# Changing an antibody Fv against a PepSY domain-containing protein

The target is a PepSY domain-containing protein from Alphaproteobacteria.

Target sequence: MSTAVFGLFSSFGGLVANAQTSDVEDVKNLLAAQVRDQGHTCDEPQSATKEENLSKPDEEVWDLECEDATYRVKLVPDMAAEIEKIE

Starting Fv, numbered sequentially along each chain: VH: EVQLVESGGGLVKPGGSLRLSCAASGFNLGFHLIHWVRQAPGKGLEWVSSIFGISGYIYYADSVKGRFTISRDNSGNSLFLQMNSLRVEDTAVYYCARIGGGSPNDDSGSGFKNWGQGTLVTVSS VL: QSVLTQTPSASGTPGQRVTISCSGSRSNIGSDDVYWFQQFPGAAPQLLIYRNNNRPSGVPARFSGSKSDTSASLAISGLRSEDEAHYYCAAWVSSSRSLVFGGGTKVTVL

This is the structural model for those sequences.
């Protein structure tokens, strides 16, 4: 099953990515795993939200709400995700 | 132990089609910018296509637009390149690649492998 | 032609310092990070330098990268016979959403 989250289908690429319904739970769990792998706690992930206003075709931003804190995860090309703890 | 393994190369006549696969292990494809890069015999490296991020933003080189389609299966952690209307100049070793090393925390922190071993595509009458 | 221009060859004797240049423009090297790859005959390229001047774990300290204005350089100090390979510079160009490469430099150890 291909996972494609909704978001910007950039005019740059010209082709539509494989759209994937559904798996906000999968994105939540992927983000939590990444946040933990990069040294943060993230007790009990609750939700994941794409921050459309902060996202660009080559800078994708998600907020992961955990029981202990909310983490802002920025994906950029060729770098590890940038993770910022926010309230 | 990050690995990328390409497959699906072969001999095909001009105008034909071929589908390449890239199986990734040791990291999640959905978090990275992943490329198809090709190298014609005796030549340098040439970018073909890329896919980026959880949303799957897609980019193509002008030389392949309309003929090649990149796609990704996140559950199988695999990347694909569907190549249609193949031409002799598409003859090359095709690599899937992640060019950046990232921070040690995102990847193993060793000189982790960012390129597969390649798969040869030969387009010839 | 490759978007980034590299000298096609460089040579030195063991122990010497060899420098490889990679020339671009304001729209690529002037704005985006540079990567270097080492490729031995018959093998896939391997990451040597990332984000201009960083070495991945396992890459010897005698390899160093630098960037100034629209040019990048790879230096090999203390050249060894095992350094004989092709070297490529590259950049992900955010403005055009494309990956660009140099034409490659063959390093020969005399």
């Amino acid at each position: 099953m291909s996972t494609a989250v909704f978001g910007l289908f950039s005019s740059f690429g010209g082709l539509v990515a494989n759209a994937q319904t559904s798996d906000v739970e999968d994105v939540k769990n992927l983000l939590a795993a990444q946040v933990r792998d990069q040294g943060h706690t993230c007790d009990e992930p609750q939700s994941a939200t794409k921050e459309e206003n902060l996202s660009k075709p080559d800078e994708e931003v998600w907020d992961l709400e955990c029981e202990d804190a909310t983490y802002r995860v920025k994906l950029v090309p060729d770098m590890a995700a940038e993770i910022e703890k926010i309230e | 132990e990050v690995q990328l393994v390409e497959s699906g190369g072969g001999l095909v006549k001009p105008g034909g089609s071929l589908r390449l696969s890239c199986a990734a292990s040791g990291f999640n494809l959905g978090f990275h910018l992943i490329h198809w890069v090709r190298q014609a015999p005796g030549k340098g490296l040439e970018w073909v296509s890329s896919i980026f991020g959880i949303s799957g933003y897609i980019y193509y080189a002008d030389s392949v637009k309309g003929r090649f389609t990149i796609s990704r299966d996140n559950s199988g952690n695999s990347l694909f390149l569907q190549m249609n209307s193949l031409r002799v100049e598409d003859t090359a070793v095709y690599y899937c690649a992640r060019i950046g090393g990232g921070s040690p925390n995102d990847d193993s922190g060793s000189g982790f492998k960012n390129w597969g071993q390649g798969t040869l595509v030969t387009v010839s009458s | 032609q490759s978007v980034l221009t590299q000298t096609p060859s460089a040579s030195g004797t063991p122990g010497q310092r060899v420098t490889i240049s990679c020339s671009g423009s304001r729209s690529n090297i002037g704005s985006d990070d540079v990567y270097w790859f080492q490729q031995f005959p018959g093998a896939a390229p391997q990451l040597l330098i990332y984000r201009n001047n960083n070495r991945p774990s396992g890459v010897p300290a005698r390899f160093s990268g630098s960037k100034s204005d629209t040019s990048a350089s790879l230096a090999i100090s203390g050249l060894r016979s095992e350094d004989e390979a092709h070297y490529y510079c590259a950049a992900w160009v955010s403005s055009s959403r494309s990956l660009v490469f140099g034409g490659g430099t063959k390093v020969t150890v005399l």

All structures and binding outcomes here are computer predictions, not measurements.

## Heavy-chain F31Y

The first mutant, F31Y, adds a hydroxyl to heavy-chain Phe31 in CDR-H1, whose ring rests against target Leu30, Leu31, Gln34 and Leu75. Relative to the starting design, F31Y is predicted to bind far worse.

No reliable pose emerges, so the new contacts are unknown. A plausible reason for the loss is that this leucine-rich patch has little room for a hydroxyl and few ways to satisfy one. Phe31 stays.

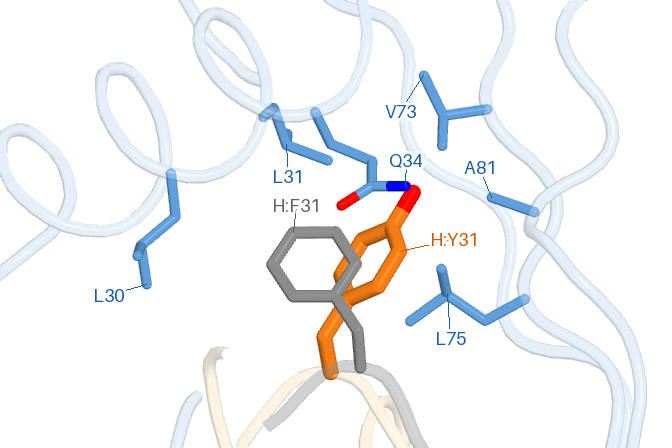
Heavy-chain F31Y laid onto the earlier pose, with the old side chain gray, the new one orange, and target residues including Leu30, Leu31, Gln34 and Leu75 blue. Throughout, dashed lines are the polar contacts of just the one model drawn; some don't hold up in repeat predictions, and the text doesn't count them.

## Heavy-chain F31L

F31L replaces the same ring with a smaller, aliphatic side chain. This mutant is predicted to roughly preserve affinity.

The pose shifts. Heavy-chain Leu31 touches target Leu30 and Gln34 but misses Leu31 and Leu75, while heavy-chain Pro104 gains contact with target Gln38. The gains and losses may balance. The change is not carried forward.

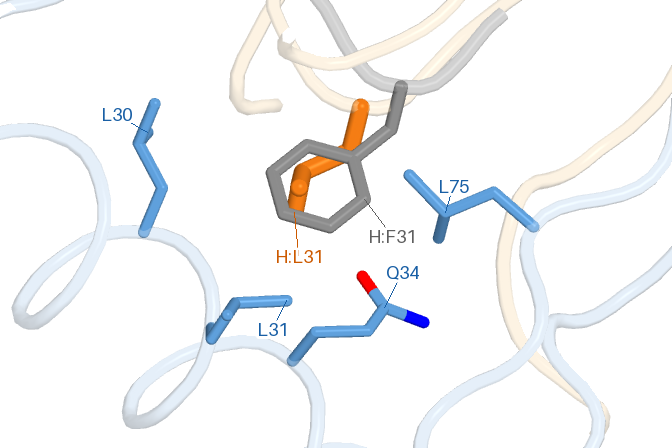
Heavy-chain F31L with target Leu30, Leu31, Gln34 and Leu75.

## Heavy-chain G101P

Heavy-chain Gly101, in CDR-H3, makes no lasting contact with the target. G101P is predicted to favor complex formation.

In a shifted pose, the proline lies against target Met79, and its backbone hydrogen-bonds to that of Ala80. Heavy-chain Ile99 now meets target Asp78, and light-chain Tyr50 meets Met79. Proline offers a nonpolar ring and restricts a backbone that glycine leaves flexible, so it probably holds the loop in a shape that suits the target. This becomes the best design so far.

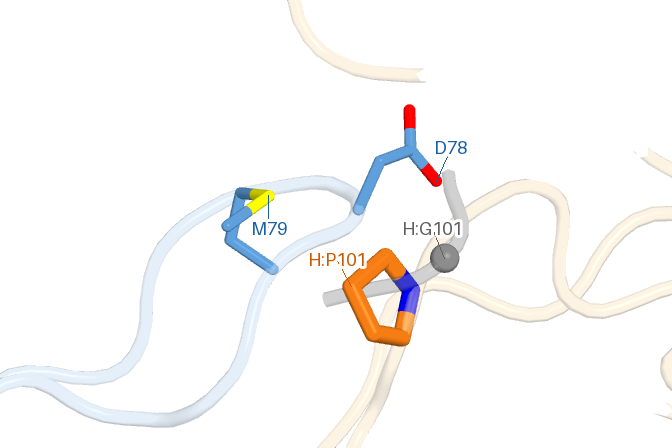
Heavy-chain G101P with target Asp78 and Met79.

## Heavy-chain Y57E/P101T

This mutant changes the new proline, beside target Met79 and Ala80, together with heavy-chain Tyr57 in CDR-H2. The tyrosine hydrogen-bonds to target Lys50 and touches Pro57 and Glu60. Relative to the best design so far, Y57E/P101T is expected to bind far worse.

The complex cannot be placed with confidence. Losing the proline's constraint, the tyrosine's packing or both could be responsible. Neither change is kept.

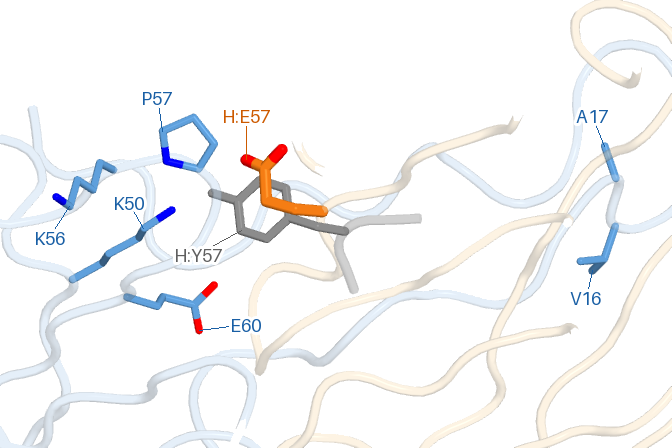
Heavy-chain Y57E with target residues including Lys50, Lys56, Pro57 and Glu60.

## Light-chain S94N

Light-chain Ser94, in CDR-L3, hydrogen-bonds to target Asp58. The S94N mutant is modelled as affinity-lowering.

Asparagine only grazes target Asp58 and Pro77. Light-chain Trp92 also loses its hydrogen bond to Asp58, and heavy-chain Phe52 loses contact with target Glu59. The longer amide apparently cannot reproduce the geometry of the short hydroxyl. Ser94 stays.

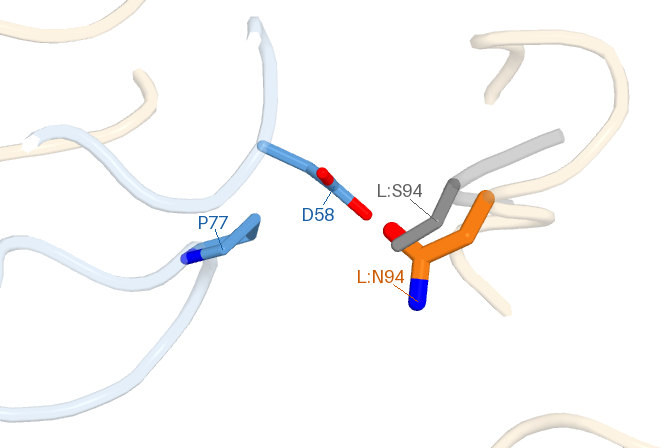
Light-chain S94N with target Asp58 and Pro77.

## Heavy-chain S55V

Heavy-chain Ser55, in CDR-H2, hydrogen-bonds to target Lys50 and Glu60, with a further backbone bond to Glu60. S55V is predicted to leave complex formation about unaffected.

Valine keeps the backbone bond and nestles against both residues. Its packing may compensate for the lost hydroxyl bonds, since lysine and glutamate both have nonpolar stretches beneath their charges. The design retains Ser55.

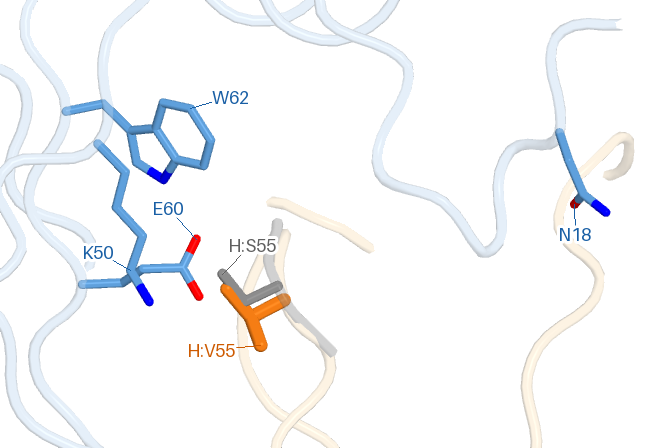
Heavy-chain S55V with target Asn18, Lys50, Glu60 and Trp62.

## Heavy-chain S55Q / light-chain Y50A

Here the serine that bonds to target Lys50 and Glu60 becomes glutamine, and light-chain Tyr50, a framework residue against target Met79, becomes alanine. Compared with the best design so far, the pair is predicted to bind worse.

Glutamine makes much the same contacts as valine does, but alanine has no steady hold on the target. Contacts from heavy-chain Phe52 to target Glu59 and heavy-chain Ile99 to Asp78 disappear, as does the bond from light-chain Trp92 to Asp58. Uncovering Met79 is a plausible cause, although the glutamine may contribute. Both changes are dropped.

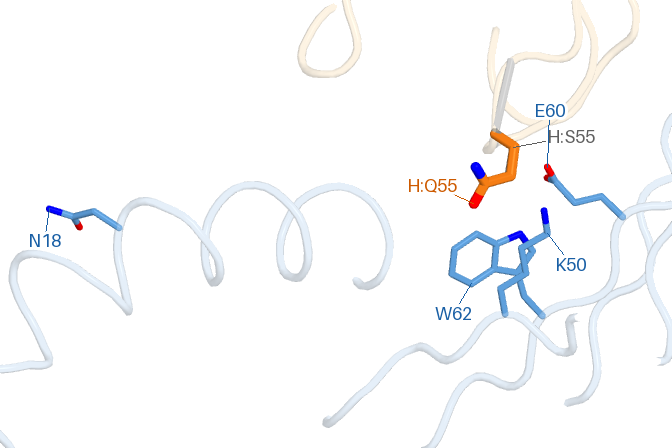
Heavy-chain S55Q with target Asn18, Lys50, Glu60 and Trp62.

## Light-chain R51F/S94N

Light-chain Arg51, in CDR-L2, leans on target Met79, while Ser94 bonds to target Asp58. The R51F/S94N mutant has lower predicted affinity.

Phenylalanine still touches Met79, but neighboring light-chain Tyr50 no longer does. Asparagine scarcely reaches Asp58, and the Trp92 bond and Phe52 contact lost with S94N alone are lost again. S94N could account for the result, which leaves the effect of R51F unclear. Neither is kept.

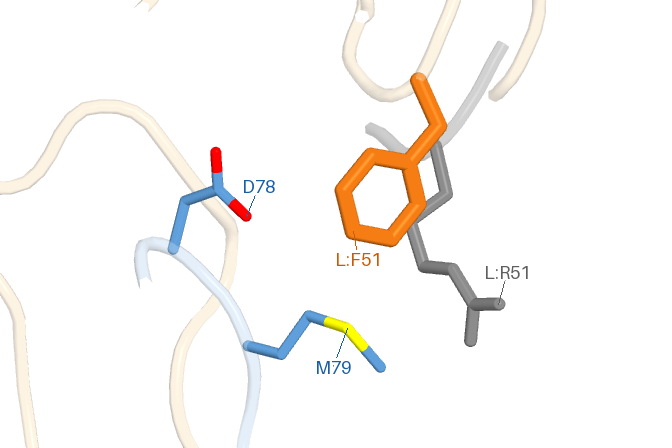
Light-chain R51F with target Asp78 and Met79.

## Heavy-chain F31L/I58T

Heavy-chain Phe31 sits against target Leu30, Leu31, Gln34 and Leu75. Heavy-chain Ile58, in CDR-H2, only brushes target Gly14 through Ala17 and Ala19. F31L/I58T is expected to favor complex formation.

The leucine contacts target Leu30, Gln34 and Leu75, the threonine makes no steady contact, and heavy-chain Asn105 gains a hydrogen bond to target Asp37. F31L alone is about neutral in the starting design, but that design lacks Pro101, so the gain cannot be assigned to either change. Both are carried forward.

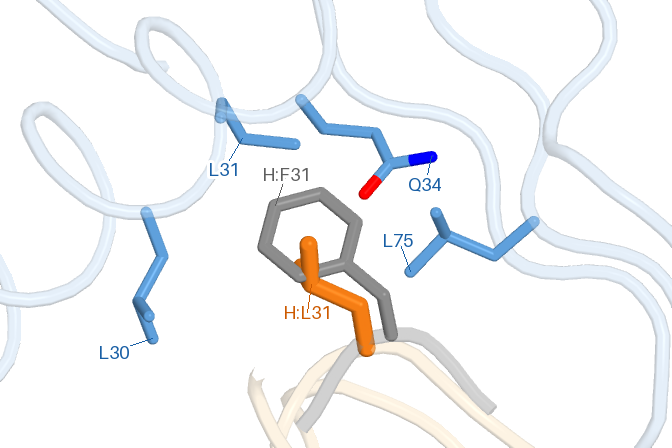
Heavy-chain F31L with target Leu30, Leu31, Gln34 and Leu75.

## Heavy-chain L33F/Y57E

Heavy-chain Leu33, in CDR-H1, touches target Pro77, and heavy-chain Tyr57 bonds to target Lys50 and rests on Pro57. Relative to the best design so far, L33F/Y57E is predicted to bind about the same.

Phenylalanine reaches target Asp78 as well as Pro77. Glutamate keeps the Pro57 contact, but neither it nor heavy-chain Ser55 bonds to Lys50. An opposite charge nearby thus does not guarantee a salt bridge. Added packing may offset the lost bonds, or both changes may matter little. Neither is adopted.

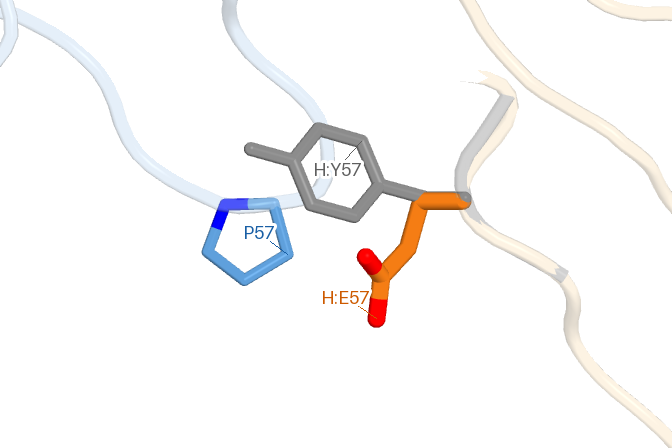
Heavy-chain Y57E with target Pro57, the old binder laid onto the new pose.

## Heavy-chain Y59K/N105R

Heavy-chain Tyr59, in CDR-H2, hydrogen-bonds to the backbone of target Pro57, and Asn105, in CDR-H3, bonds to target Asp37. The Y59K/N105R mutant is modelled as strongly affinity-lowering.

There is no dependable pose to explain this. Long, positively charged side chains may fail to replace the original hydrogen bonds, even near acidic target residues, but their separate effects are unknown. Both changes are discarded.

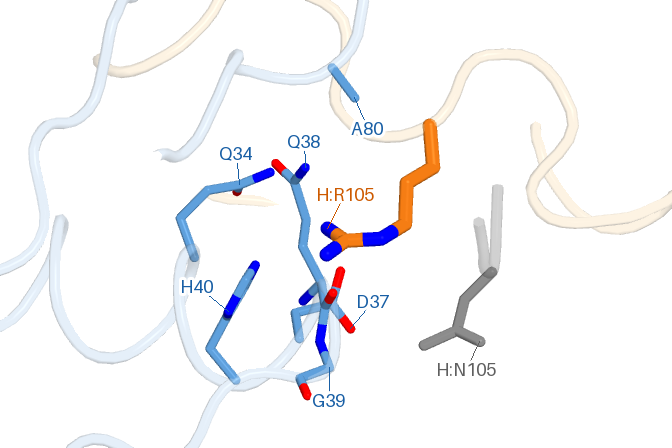
Heavy-chain N105R laid onto the earlier pose, with target residues including Gln34, Asp37 and Gln38.

## Heavy-chain G30A

Heavy-chain Gly30, in CDR-H1, has no persistent target contact. G30A is computed to favor complex formation.

Alanine only skims target Leu30 and Leu75, so contacts alone hardly explain the gain. Its methyl group may instead limit the loop's flexibility beside the hydrophobic patch. G30A joins the best design so far.

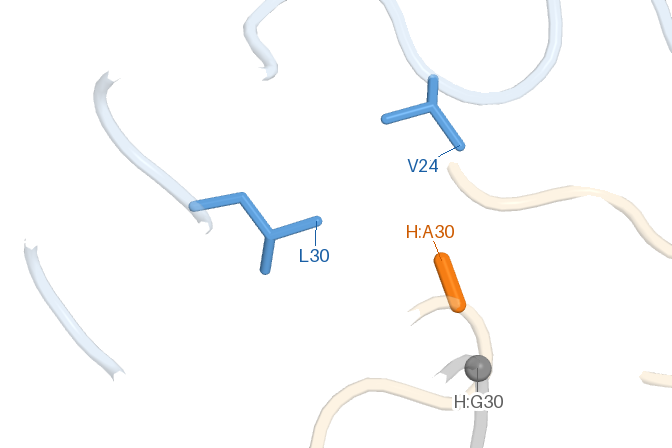
Heavy-chain G30A with target Val24 and Leu30.

## Heavy-chain L31S

Heavy-chain Leu31 now lies against target Leu30 and Gln34. Compared with the best design so far, L31S is predicted to bind far worse.

Serine keeps only the Gln34 contact, the pose shifts, and heavy-chain Gly102 loses its backbone hydrogen bond to Gln34. Together with F31Y, this suggests that the site needs nonpolar bulk and tolerates a hydroxyl poorly. Leucine stays.

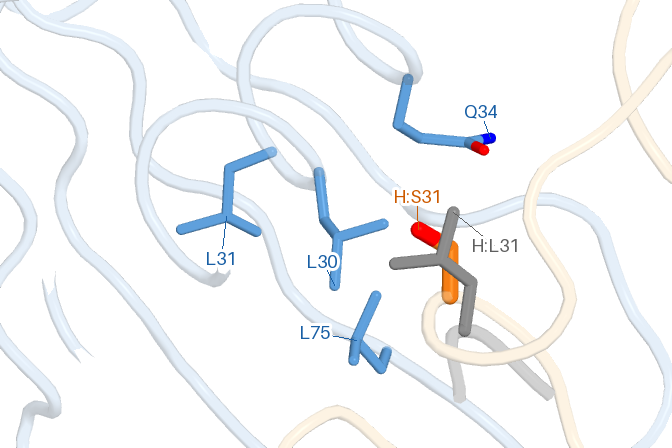
Heavy-chain L31S with target Leu30, Leu31, Gln34 and Leu75.

## Heavy-chain L33R/S55N

Heavy-chain Leu33 rests on target Pro77, and heavy-chain Ser55 bonds to target Lys50 and Glu60. The L33R/S55N mutant has much lower predicted affinity.

Arginine keeps the Pro77 contact and forms a salt bridge with target Asp78. Asparagine keeps the Lys50 bond and the backbone bond to Glu60, but loses the side-chain bond to Glu60. Meanwhile, heavy-chain Phe52 gains target Pro77 and loses Pro57, Glu59 and Glu60. That rearrangement, or the cost of burying a charge, may outweigh the salt bridge. Neither change can be blamed alone, and neither is kept.

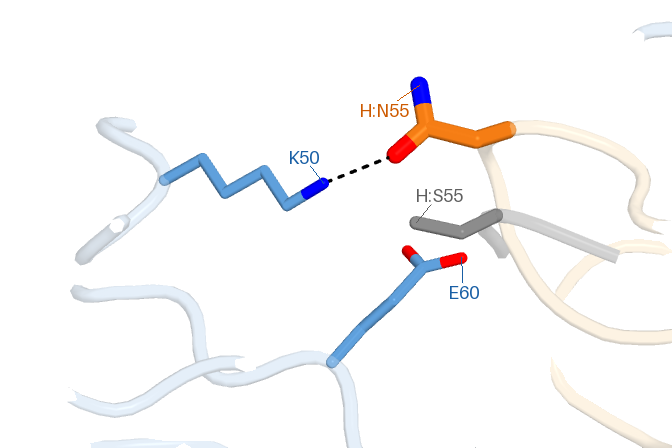
Heavy-chain S55N with target Lys50 and Glu60.

## Light-chain S94R

S94R puts a long, positive side chain in place of the light-chain serine that bonds to target Asp58. It is predicted to disfavor complex formation.

Arginine forms salt bridges with target Asp58 and Glu59, but it also approaches the positive Lys56, and the pose shifts. Repulsion may contribute, though the loss with neutral asparagine suggests that size matters too. Ser94 stays.

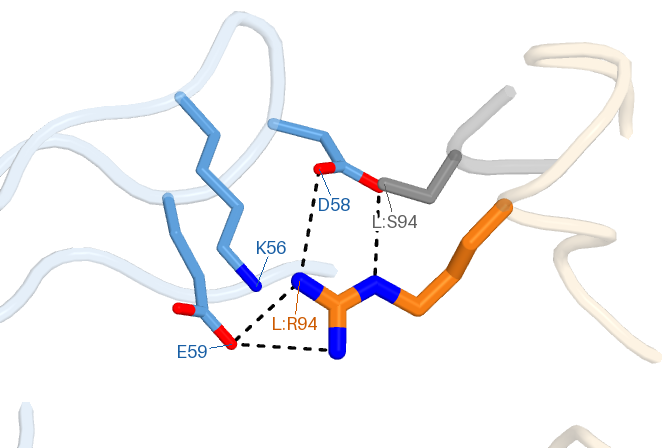
Light-chain S94R with target Lys56, Asp58 and Glu59.

## Heavy-chain G30A/F31L/I58T/G101P

The best design overall carries these heavy-chain changes with an unchanged light chain. It is predicted to bind far better than the start, with a confidently modelled interface.

Final sequence: VH: EVQLVESGGGLVKPGGSLRLSCAASGFNLALHLIHWVRQAPGKGLEWVSSIFGISGYTYYADSVKGRFTISRDNSGNSLFLQMNSLRVEDTAVYYCARIGPGSPNDDSGSGFKNWGQGTLVTVSS VL: QSVLTQTPSASGTPGQRVTISCSGSRSNIGSDDVYWFQQFPGAAPQLLIYRNNNRPSGVPARFSGSKSDTSASLAISGLRSEDEAHYYCAAWVSSSRSLVFGGGTKVTVL

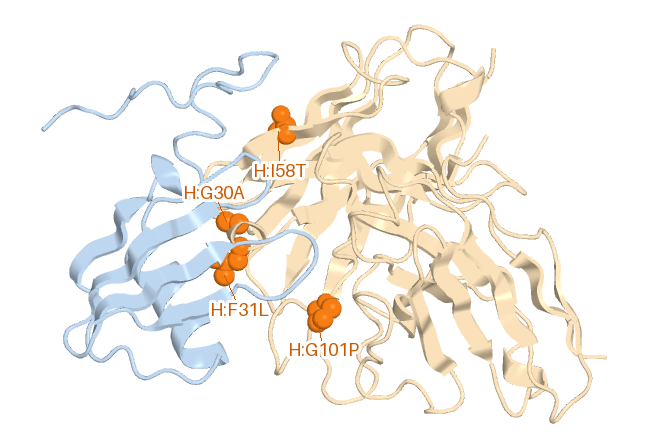
The whole final complex, with the target pale blue, the binder pale orange and the side chains that differ from the start as orange spheres.

## What this target wants from a binder

At the target's hydrophobic patch around Leu30, Leu31 and Leu75, the predictions favor nonpolar side chains. Heavy-chain position 31 accepts leucine or phenylalanine, and alanine is preferred to glycine at position 30. Heavy-chain Ile54 and Phe52 also pack extensively on the target, although no mutant tests them.

Along target Pro77 to Ala80, the predictions favor proline at heavy-chain position 101. Light-chain Tyr50 and Arg51 join it around Met79, while heavy-chain Leu33 and light-chain Trp92 cover Pro77.

Along target Pro57 to Glu60, they favor a small hydrogen-bond donor, serine, at light-chain position 94. Heavy-chain Tyr59 bonds to the target backbone here, and heavy-chain position 55 accepts serine or valine, both of which keep the backbone bond to Glu60. Heavy-chain Thr58 is supported only as part of a pair.

The predictions argue against tyrosine or serine at heavy-chain position 31, and against asparagine or arginine at light-chain position 94. Every mutant that adds lysine or arginine fares worse, even with new salt bridges, though most carry two changes. Overall, they favor preserving nonpolar packing and existing hydrogen bonds while replacing loop glycines beside the interface with compact, less flexible residues.